Fitting an antibody to a plant dehydrogenase-like protein

A methionine sits at the very tip of the target chain, on a loop beside a surface of helices and strands. That surface belongs to a (+)-neomenthol dehydrogenase-like protein from rosids, and the sequence here may be just one domain of it. The binder is an antibody Fv.

The target: MGETAKRYAVVTGANKGIGFEIVKQLASAGIKVVLTARDEKRGLHALQTLKTYGLSDFVAFHQLDVADDASVASLADFVKSQFGKLDILV

The starting antibody: VH: EVQLLESGGGLVQPGGSLRLSCAASGFTFSKYAMSWVRQAPGKGLEWVSSIPGGGDGTYYADSVKGRFTISRDNSKNTLYLQMNSLRAEDTAVYYCARLVLSYFLSGDAQHVWGQGTTVTVSS VL: QAVLTQPASLSASPGASASLTCTLRSGINVGYKHIYWYQQKPGSPPQYLLRYYSDSYKQQGSGVPSRFSGSKDASANAGILLISGLQSEDEADYYCMILNGRTVVFGGGTKLTVL

Predicted complex (target, then binder):
């Protein structure tokens, strides 16, 4: 059972580029953020980069392929188990 | 050294109540979700309830909803389970556990179990 | 239908390997789950062994020998605990666990006999 947080976000396509920067900025503001990417390996690599910024307590990874119903359902289950609810989607 | 010590078990009649306690030491208690897991004699593990570090957003197994209440006092490093309307099927060893269920990177802390306290519900 | 299914018992010889399975119910994809494993010896509380999501995303329990490892069998929709180089002290009950929505779910346990 994860920590129930008042502010949390899920960021799609977030292993690089604008999505990654959004994750970094939200986490730096104290918002708990799920970094999502289609590719698990790239997403986990991005997560390890965020660890070097001292953001370990605020970032987690979940795979997401928006075209795959099973992937979307798995993310919904993850959010429910870790947060109970969702405040911010990017 | 992380330690969890349960107390408050005993013999109680059906319909009765008990309150279990779990004293925690060796870690920042308020940072971690805590759980109760029970094991009936000769049976497997059954999750009972969990509570986040801040105490908000408690969760229960269907078998105990409405009868059991999990709570914590972070100033005393203590986890509680209030058990009401007890039934024979609630007879078990009750374990206090730090199950590290967060998928955040800081969730690499180890899982820890207490020694358990025995609850017997019998006429 | 049980959320997690484990065989009730398994036997293996000292020095061999044992592969303990934890099969997830249809509708729950093992590929998206962290699988937690616990060992329990008679008269003792459970002890944490490891958590496995993937080879890049896993955790070994403190003091747990490297001969205990996790994997997944996607075609069987199962988590796997591999114990290599079996020793008599590995004789125990083994439980898998997952998060399923807001609930924590344990498997029924496998009694491993080393003989």
């Amino acid at each position: 059972m994860g920590e129930t947080a008042k502010r949390y976000a899920v960021v799609t396509g977030a292993n690089k580029g604008i999505g990654f920067e959004i994750v970094k900025q939200l986490a730096s503001a104290g918002i708990k953020v799920v970094l999502t990417a289609r590719d698990e390996k790239r997403g986990l690599h991005a997560l390890q980069t965020l660890k070097t910024y001292g953001l370990s307590d605020f970032v987690a990874f979940h795979q997401l392929d928006v075209a795959d119903d099973a992937s979307v359902a798995s993310l919904a289950d993850f959010v429910k188990s870790q947060f109970g609810k969702l405040d911010i989607l990017v | 050294e992380v330690q969890l010590l349960e107390s408050g078990g005993g013999l109680v009649q059906p319909g009765g109540s008990l309150r279990l306690s779990c004293a925690a030491s060796g870690f920042t208690f308020s940072k971690y979700a805590m759980s109760w897991v029970r094991q009936a004699p000769g049976k497997g593990l059954e999750w009972v309830s969990s509570i986040p570090g801040g105490g908000d957003g408690t969760y229960y197994a269907d078998s105990v909803k409405g009868r059991f209440t999990i709570s914590r006092d972070n100033s005393k490093n203590t986890l509680y389970l209030q058990m009401n309307s007890l039934r024979a099927e609630d007879t078990a060893v009750y374990y206090c556990a730090r199950l590290v269920l967060s998928y955040f990177l800081s969730g690499d802390a180890q899982h820890v179990w207490g020694q358990g306290t025995t609850v017997t519900v019998s006429s | 239908q049980a959320v997690l299914t484990q065989p009730a018992s398994l036997s293996a010889s000292p020095g061999a390997s044992a592969s303990l399975t934890c099969t997830l119910r249809s509708g729950i994809n093992v590929g998206y789950k962290h699988i937690y494993w616990y060992q329990q010896k008679p008269g003792s509380p459970p002890q944490y062994l490891l958590r496995y999501y993937s080879d890049s995303y896993k955790q070994q329990g403190s003091g747990v020998p490297s001969r205990f490892s996790g994997s997944k069998d996607a075609s069987a929709n199962a988590g796997i605990l591999l114990i290599s180089g079996l020793q008599s002290e590995d004789e125990a009950d083994y439980y898998c666990m997952i998060l399923n929505g807001r609930t924590v779910v344990f498997g029924g346990g496998t009694k491993l006999t080393v003989l």

All structures and binding outcomes here are computed, not measured. Antibody residues carry H: or L: for the heavy or light chain and are numbered sequentially along each. Target residues have no prefix.

At the start, H:Ala33 in CDR-H1 grazes Met1, and the backbone of L:Gly101 in CDR-L3 hydrogen-bonds to Asp77. Is a variant with H:A33V and L:G101N a stronger binder? No, it is predicted to be weaker. It has no reliable modelled pose, so contacts cannot explain why.

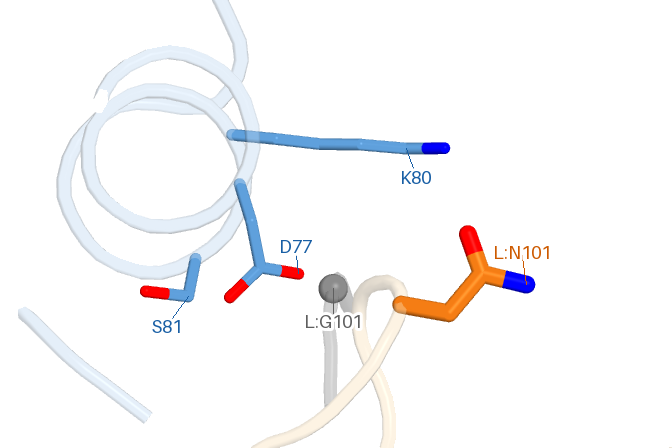
L:G101N laid onto the earlier design's pose, with the old side chain gray, the new one orange, and target residues Asp77, Lys80 and Ser81 blue. Only one of the repeated predictions is pictured each time, with dashes for its possible hydrogen bonds; the text follows the consensus of the predictions, so the two can differ.

In CDR-H3, H:Tyr103 rests against Phe78 and Gln82 and makes a backbone hydrogen bond to Gln82. Does H:Y103L improve binding? Yes, predicted binding improves, making this the best design so far. Leucine keeps the Phe78 contact and the backbone bond, suggesting that a smaller hydrophobic side chain is enough beside this helix.

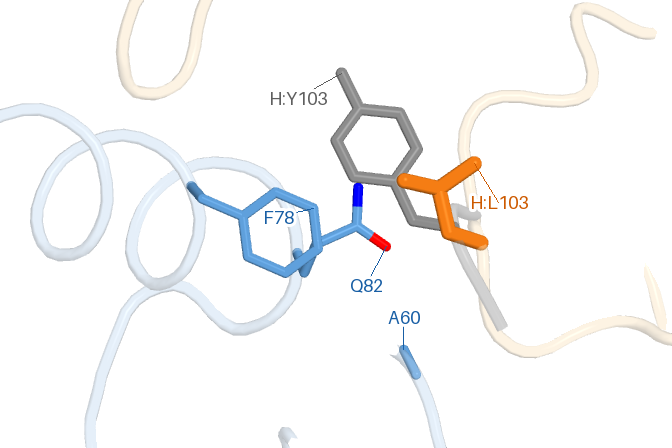
H:Y103L beside Ala60, Phe78 and Gln82.

H:Leu103 now meets Phe78 and Gln82, L:Ser54 in CDR-L2 hydrogen-bonds to Glu40, and L:Asn100 in CDR-L3 brushes Asp77 and Ser81. What happens with H:L103P, L:S54A and L:N100H? Predicted binding increases, and all three carry forward. Proline gives up the backbone bond but nestles against Ala60, Phe78 and Gln82. Alanine loses the Glu40 bond, and histidine stays peripheral. Better packing may outweigh the lost bonds, though no single change can take the credit.

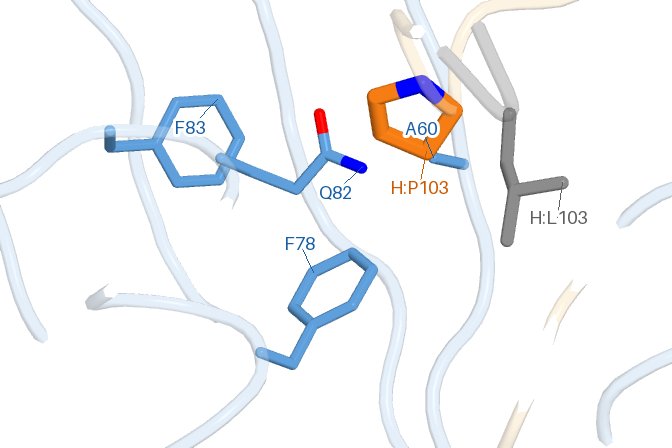
H:L103P among Ala60, Phe78, Gln82 and Phe83.

H:Phe104 in CDR-H3 sits among Lys32, Val33, Phe58, Val59, Ala60 and Phe83. Does H:F104Y weaken the interaction? Yes, the modelled interaction weakens. Tyrosine picks up Asp57 but loses Val33 and Phe83. Its hydroxyl is probably a poor match for this largely nonpolar pocket.

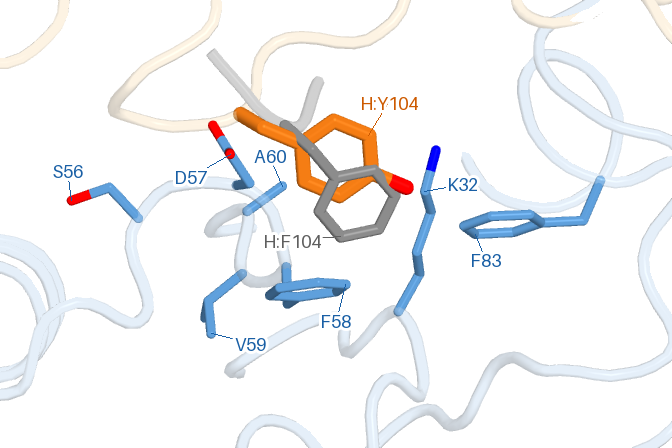
H:F104Y with Lys32, Asp57, Phe58, Val59, Ala60 and Phe83.

H:Tyr59 in CDR-H2 lightly touches Lys80, Ser81, Phe83 and Gly84, while the backbone of H:Leu101 in CDR-H3 bonds to Gln82. What happens to affinity with H:Y59Q and H:L101N? Predicted affinity falls. Glutamine finds no lasting partner, and asparagine only skims Gln82, without the backbone bond. Either loss could be responsible.

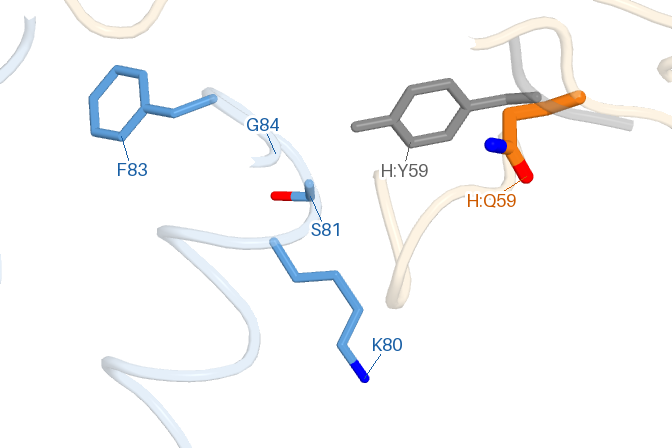
H:Y59Q near Lys80, Ser81, Phe83 and Gly84.

H:Leu101 therefore keeps its bond to Gln82, and in CDR-L2, L:Tyr53 leans on Phe61. How do H:L101F and L:Y53I affect affinity? Computed affinity decreases sharply. Phenylalanine retains the backbone bond and reaches Met1, but isoleucine makes no steady contact. Losing the aromatic partner for Phe61 is a plausible cause, though the pair does not isolate it.

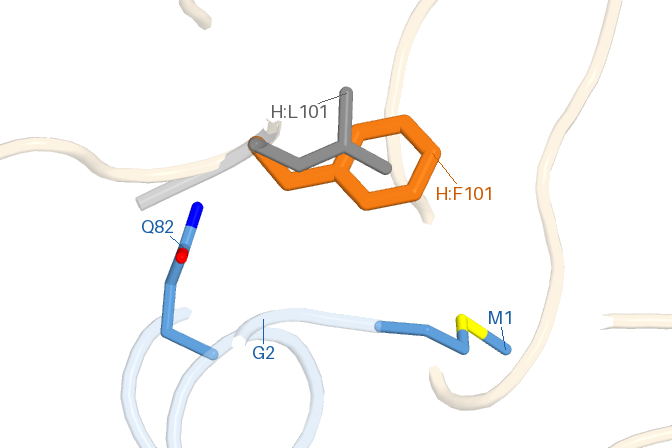
H:L101F beside Met1, Gly2 and Gln82.

L:Tyr32 in CDR-L1 hydrogen-bonds to Gln63 and touches Ser74, L:Tyr53 meets Phe61, and L:Arg102 in CDR-L3 lies against Lys80. Do L:Y32H, L:Y53R and L:R102S make a stronger binder? No, the prediction is much weaker. Histidine hydrogen-bonds to Glu40 and the new arginine forms a salt bridge with it, but serine lets go of Lys80. The salt bridge from L:Lys33 to Asp77 also disappears, along with CDR-L3 contacts to Asp77 and Ser81. Gains at Glu40 apparently cannot pay for loosening the hold on that helix.

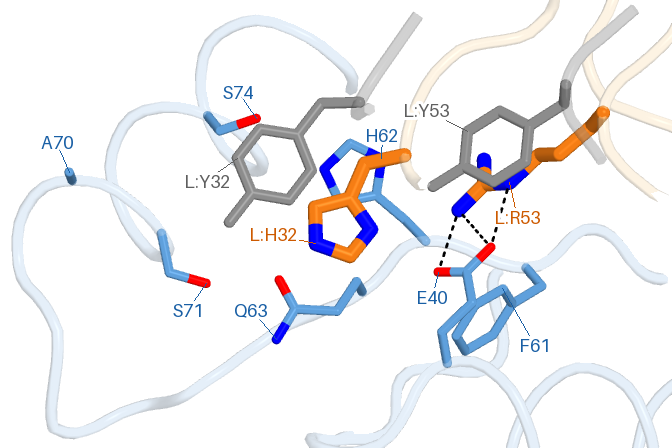
L:Y32H and L:Y53R with Glu40, Phe61, Gln63 and Ser74.

H:Pro52 in CDR-H2 has no regular contact with the target, while H:Pro103 touches Ala60, Phe78 and Gln82. Is binding improved by H:P52N and H:P103L? Yes, modelled binding improves, and this becomes the best design so far. Asparagine reaches Thr4, and leucine restores the backbone bond to Gln82. Nearby, H:Ser102 gains Gly2 and H:Ser106 gains a backbone bond to Asp57. The benefit may lie in this wider grip, which cannot be assigned to either change alone.

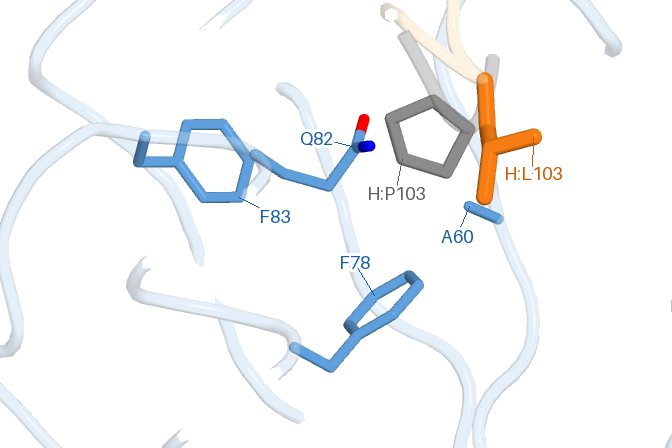
H:P103L among Ala60, Phe78, Gln82 and Phe83.

Along CDR-H3, H:Leu101 now touches Met1 as well as Gln82, H:Leu105 grazes Asp57, and H:Ser106 hydrogen-bonds to Asp57. What happens to binding with H:L101Y, H:L105K and H:S106H? Predicted binding stays about the same, and the changes are not kept. Tyrosine bonds to the backbone of Met1 and lysine pairs backbone to backbone with Asp57, but histidine loses the serine's bonds. Gains and losses may simply cancel.

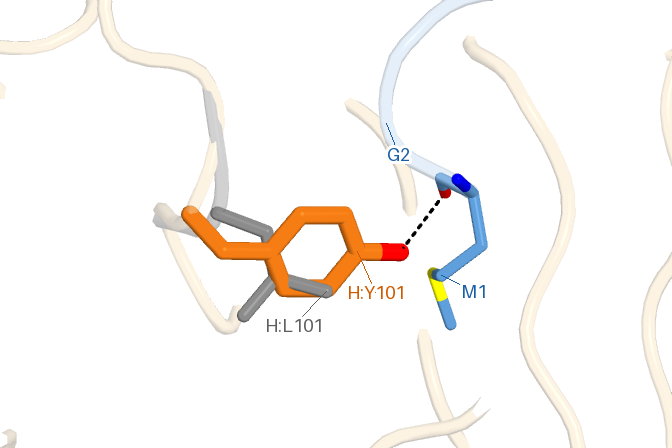
H:L101Y beside Met1 and Gly2.

L:Lys33 in CDR-L1 forms its salt bridge with Asp77, and the L:Gly101 backbone bonds to Asp77 and Ser81. Do L:K33R and L:G101N weaken the interaction? Yes, it is predicted to weaken. Arginine preserves the salt bridge, while asparagine keeps the Asp77 bond but loses those to Ser81. That points tentatively to the glycine replacement.

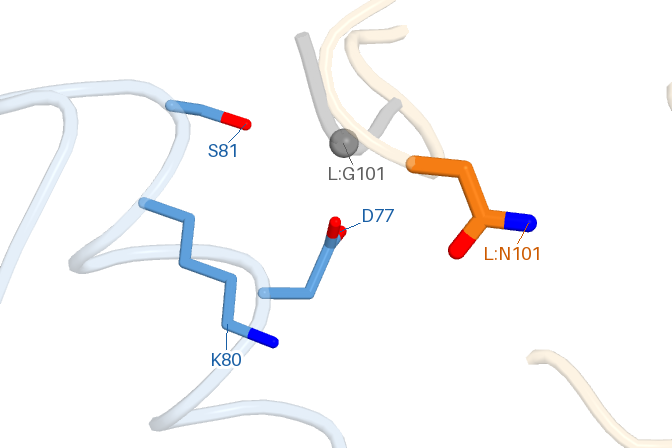
L:G101N, from the paired variant, with Asp77, Lys80 and Ser81.

What happens to affinity with L:G101N alone, replacing the glycine that bonds to Asp77 and Ser81? Computed affinity falls, so this change is costly by itself. The Ser81 bonds vanish again, and L:Leu99 also loses Ser81. Having no side chain probably lets glycine bring the loop's backbone close to the helix.

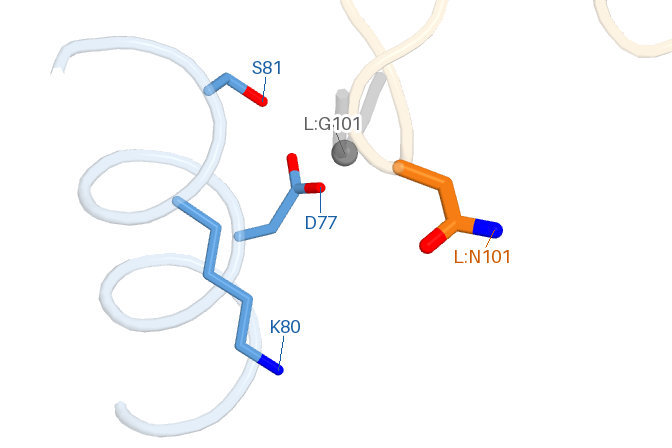
L:G101N alone, with Asp77, Lys80 and Ser81.

H:Ser102 touches Gly2 and hydrogen-bonds to Glu3, while H:Phe104 fills its pocket and also reaches Glu3. Is the variant with H:S102Q and H:F104W a stronger binder? No, it is expected to be far weaker. Glutamine touches Glu3 without the hydrogen bond, and tryptophan trades Glu3 and Val33 for Val34 and Asp57. Either larger side chain may disturb how the loop sits.

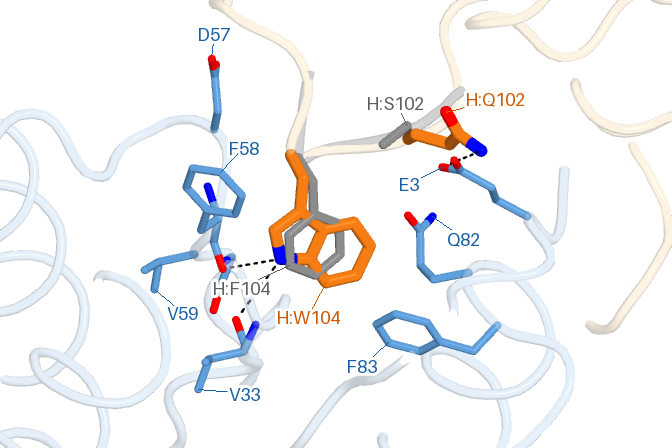
H:F104W and H:S102Q with Glu3, Val33, Asp57, Phe58 and Phe83.

Does H:S102R, replacing only the serine that meets Gly2 and Glu3, improve binding? No, predicted binding declines. Arginine might seem a natural partner for Glu3, yet it forms no salt bridge and merely brushes Gln82. Neighboring contacts with Thr4 and Asp57 slip too, suggesting that a small hydrogen-bonding group suits this spot better than a long charged one.

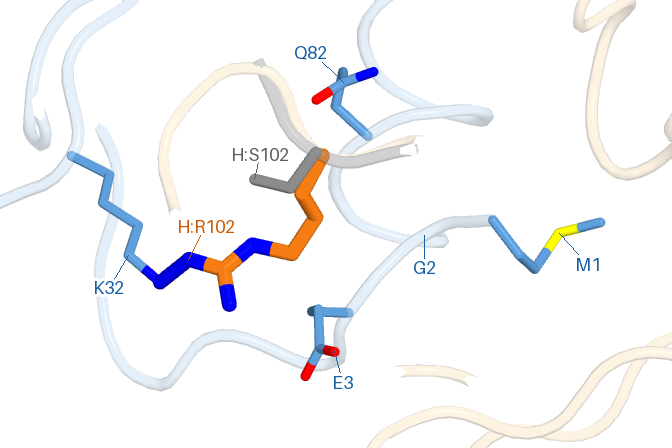
H:S102R near Met1, Gly2, Glu3, Lys32 and Gln82.

In the best design so far, H:Phe104 touches Glu3 and the pocket around Val33, Phe58 and Phe83. What does H:F104Y do in this setting? Modelled binding decreases. This time tyrosine keeps Val33 and Phe83, but it exchanges Glu3 for Asp57, and H:Ser102 loses its packing against Gly2 and Glu3. The hydroxyl seems unwelcome in both settings, perhaps because burying it is costly.

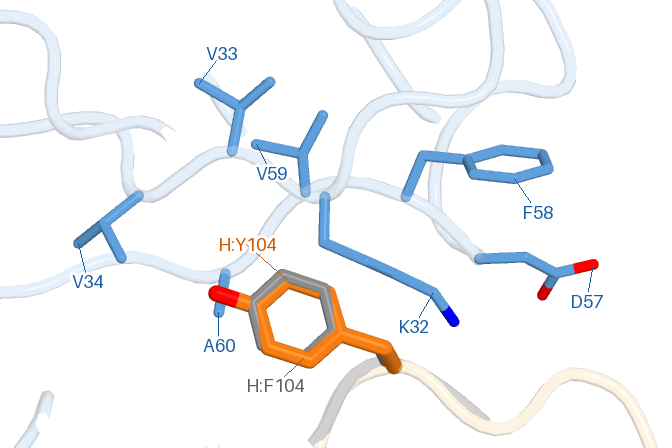
H:F104Y with Lys32, Val33, Asp57, Phe58 and Ala60.

H:Ser102 and H:Ser106 hydrogen-bond to Glu3 and Asp57, respectively. What is the effect of H:S102A with H:S106V? Predicted affinity decreases steeply. Both replacements lose those bonds and make only glancing contact. Serine hydroxyls can donate hydrogen bonds to acidic groups, as alanine and valine side chains cannot, which likely explains the combined loss.

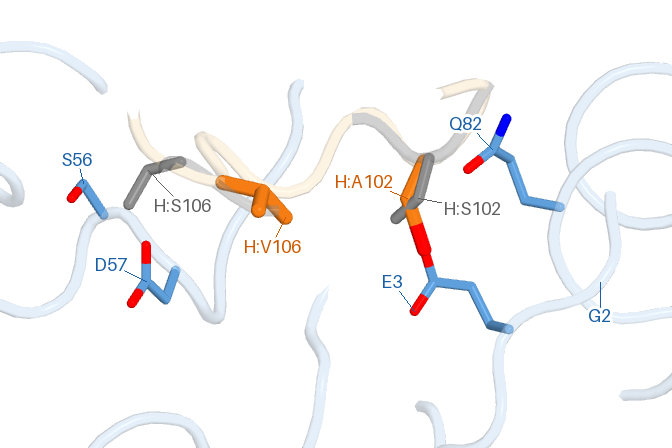
H:S102A and H:S106V with Gly2, Glu3, Ser56, Asp57 and Gln82.

H:Ser50 in CDR-H2 touches Met1, H:Ser106 bonds to Asp57, and L:Ser56 in CDR-L2 skims Leu44 and Gln48. Do H:S50L, H:S106Y and L:S56W weaken the interaction? Yes, greatly, according to the prediction. Leucine still meets Met1 and tryptophan lies against Lys41 and Leu44, but tyrosine loses the Asp57 bonds and L:Tyr53 leaves Phe61. The added bulk seems to displace more useful contacts than it supplies.

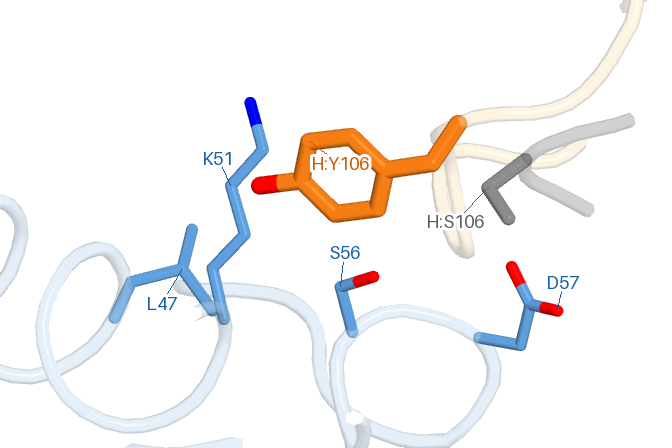
H:S106Y near the target's Leu47, Lys51, Ser56 and Asp57.

With H:Phe104 in its pocket beside Phe58 and Phe83, and L:Arg102 against Lys80, what happens when H:F104S and L:R102I are introduced? Computed affinity falls a long way. No dependable pose emerges, so the new contacts are unknown. Emptying the phenylalanine's pocket is a reasonable guess at the cause, but the arginine may matter too.

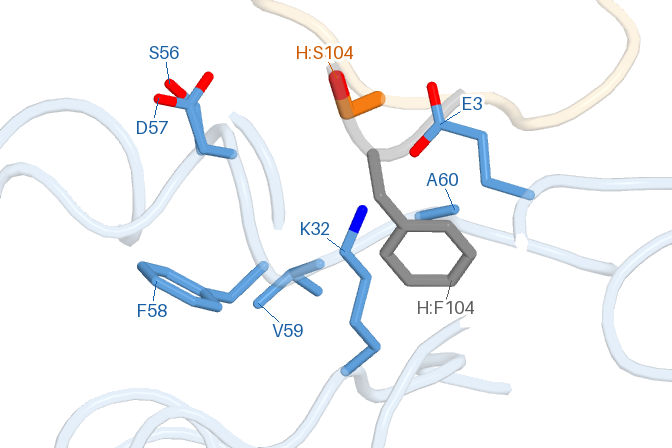
H:F104S with Glu3, Lys32, Phe58, Val59 and Ala60.

H:Leu101 and H:Leu103 touch Met1 and Phe78, respectively, and both bond to Gln82 through their backbones, while L:Lys33 pairs with Asp77. How do H:L101N, H:L103V and L:K33R affect affinity? Predicted affinity decreases greatly. Arginine keeps the salt bridge, valine still meets Phe78, and asparagine hydrogen-bonds to Gln82, but both backbone bonds are gone. H:Ser102 leaves Gly2 and Glu3 as H:Leu105 finds Leu47, Lys51 and Ser56, suggesting that CDR-H3 settles into a less favorable position.

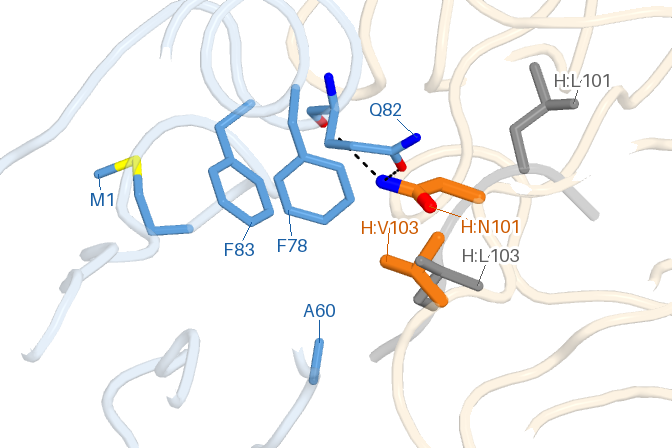
H:L103V and H:L101N with Met1, Ala60, Phe78, Gln82 and Phe83.

The best design overall carries H:P52N, H:Y103L, L:S54A and L:N100H. It is predicted to bind far better than the start, with a confidently modelled interface.

Its sequence: VH: EVQLLESGGGLVQPGGSLRLSCAASGFTFSKYAMSWVRQAPGKGLEWVSSINGGGDGTYYADSVKGRFTISRDNSKNTLYLQMNSLRAEDTAVYYCARLVLSLFLSGDAQHVWGQGTTVTVSS VL: QAVLTQPASLSASPGASASLTCTLRSGINVGYKHIYWYQQKPGSPPQYLLRYYADSYKQQGSGVPSRFSGSKDASANAGILLISGLQSEDEADYYCMILHGRTVVFGGGTKLTVL

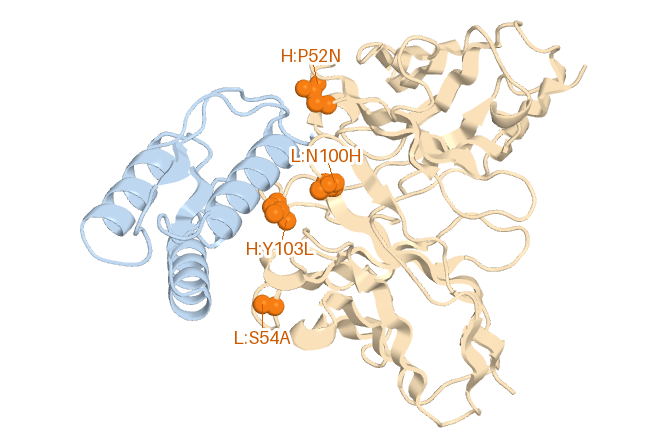
The whole final complex, with the target pale blue, the antibody pale orange, and side chains that differ from the start as orange spheres.

The predictions favor a CDR-H3 that combines hydrophobic packing with small polar side chains. H:Phe104 fills the pocket around Val33, Phe58 and Phe83, where phenylalanine does better than tyrosine. H:Leu103 covers Phe78, with proline also workable there in combination, and it joins H:Leu101 in holding Gln82 through the backbone. H:Ser102 and H:Ser106 offer hydroxyls to Glu3 and Asp57, while H:Asn52 reaches Thr4.

On the light chain, the favored design keeps tyrosines at L:Tyr32, L:Tyr53 and L:Tyr57 along the strand from Phe61 to Gln63, a positive charge at L:Lys33 for Asp77, and L:Gly101 close against Ser81. The predictions argue against putting asparagine in place of that glycine, enlarging the CDR-H3 serines or stripping their hydroxyls, and gaining contacts at the edge of the site at the expense of the helix from Asp77 to Gln82.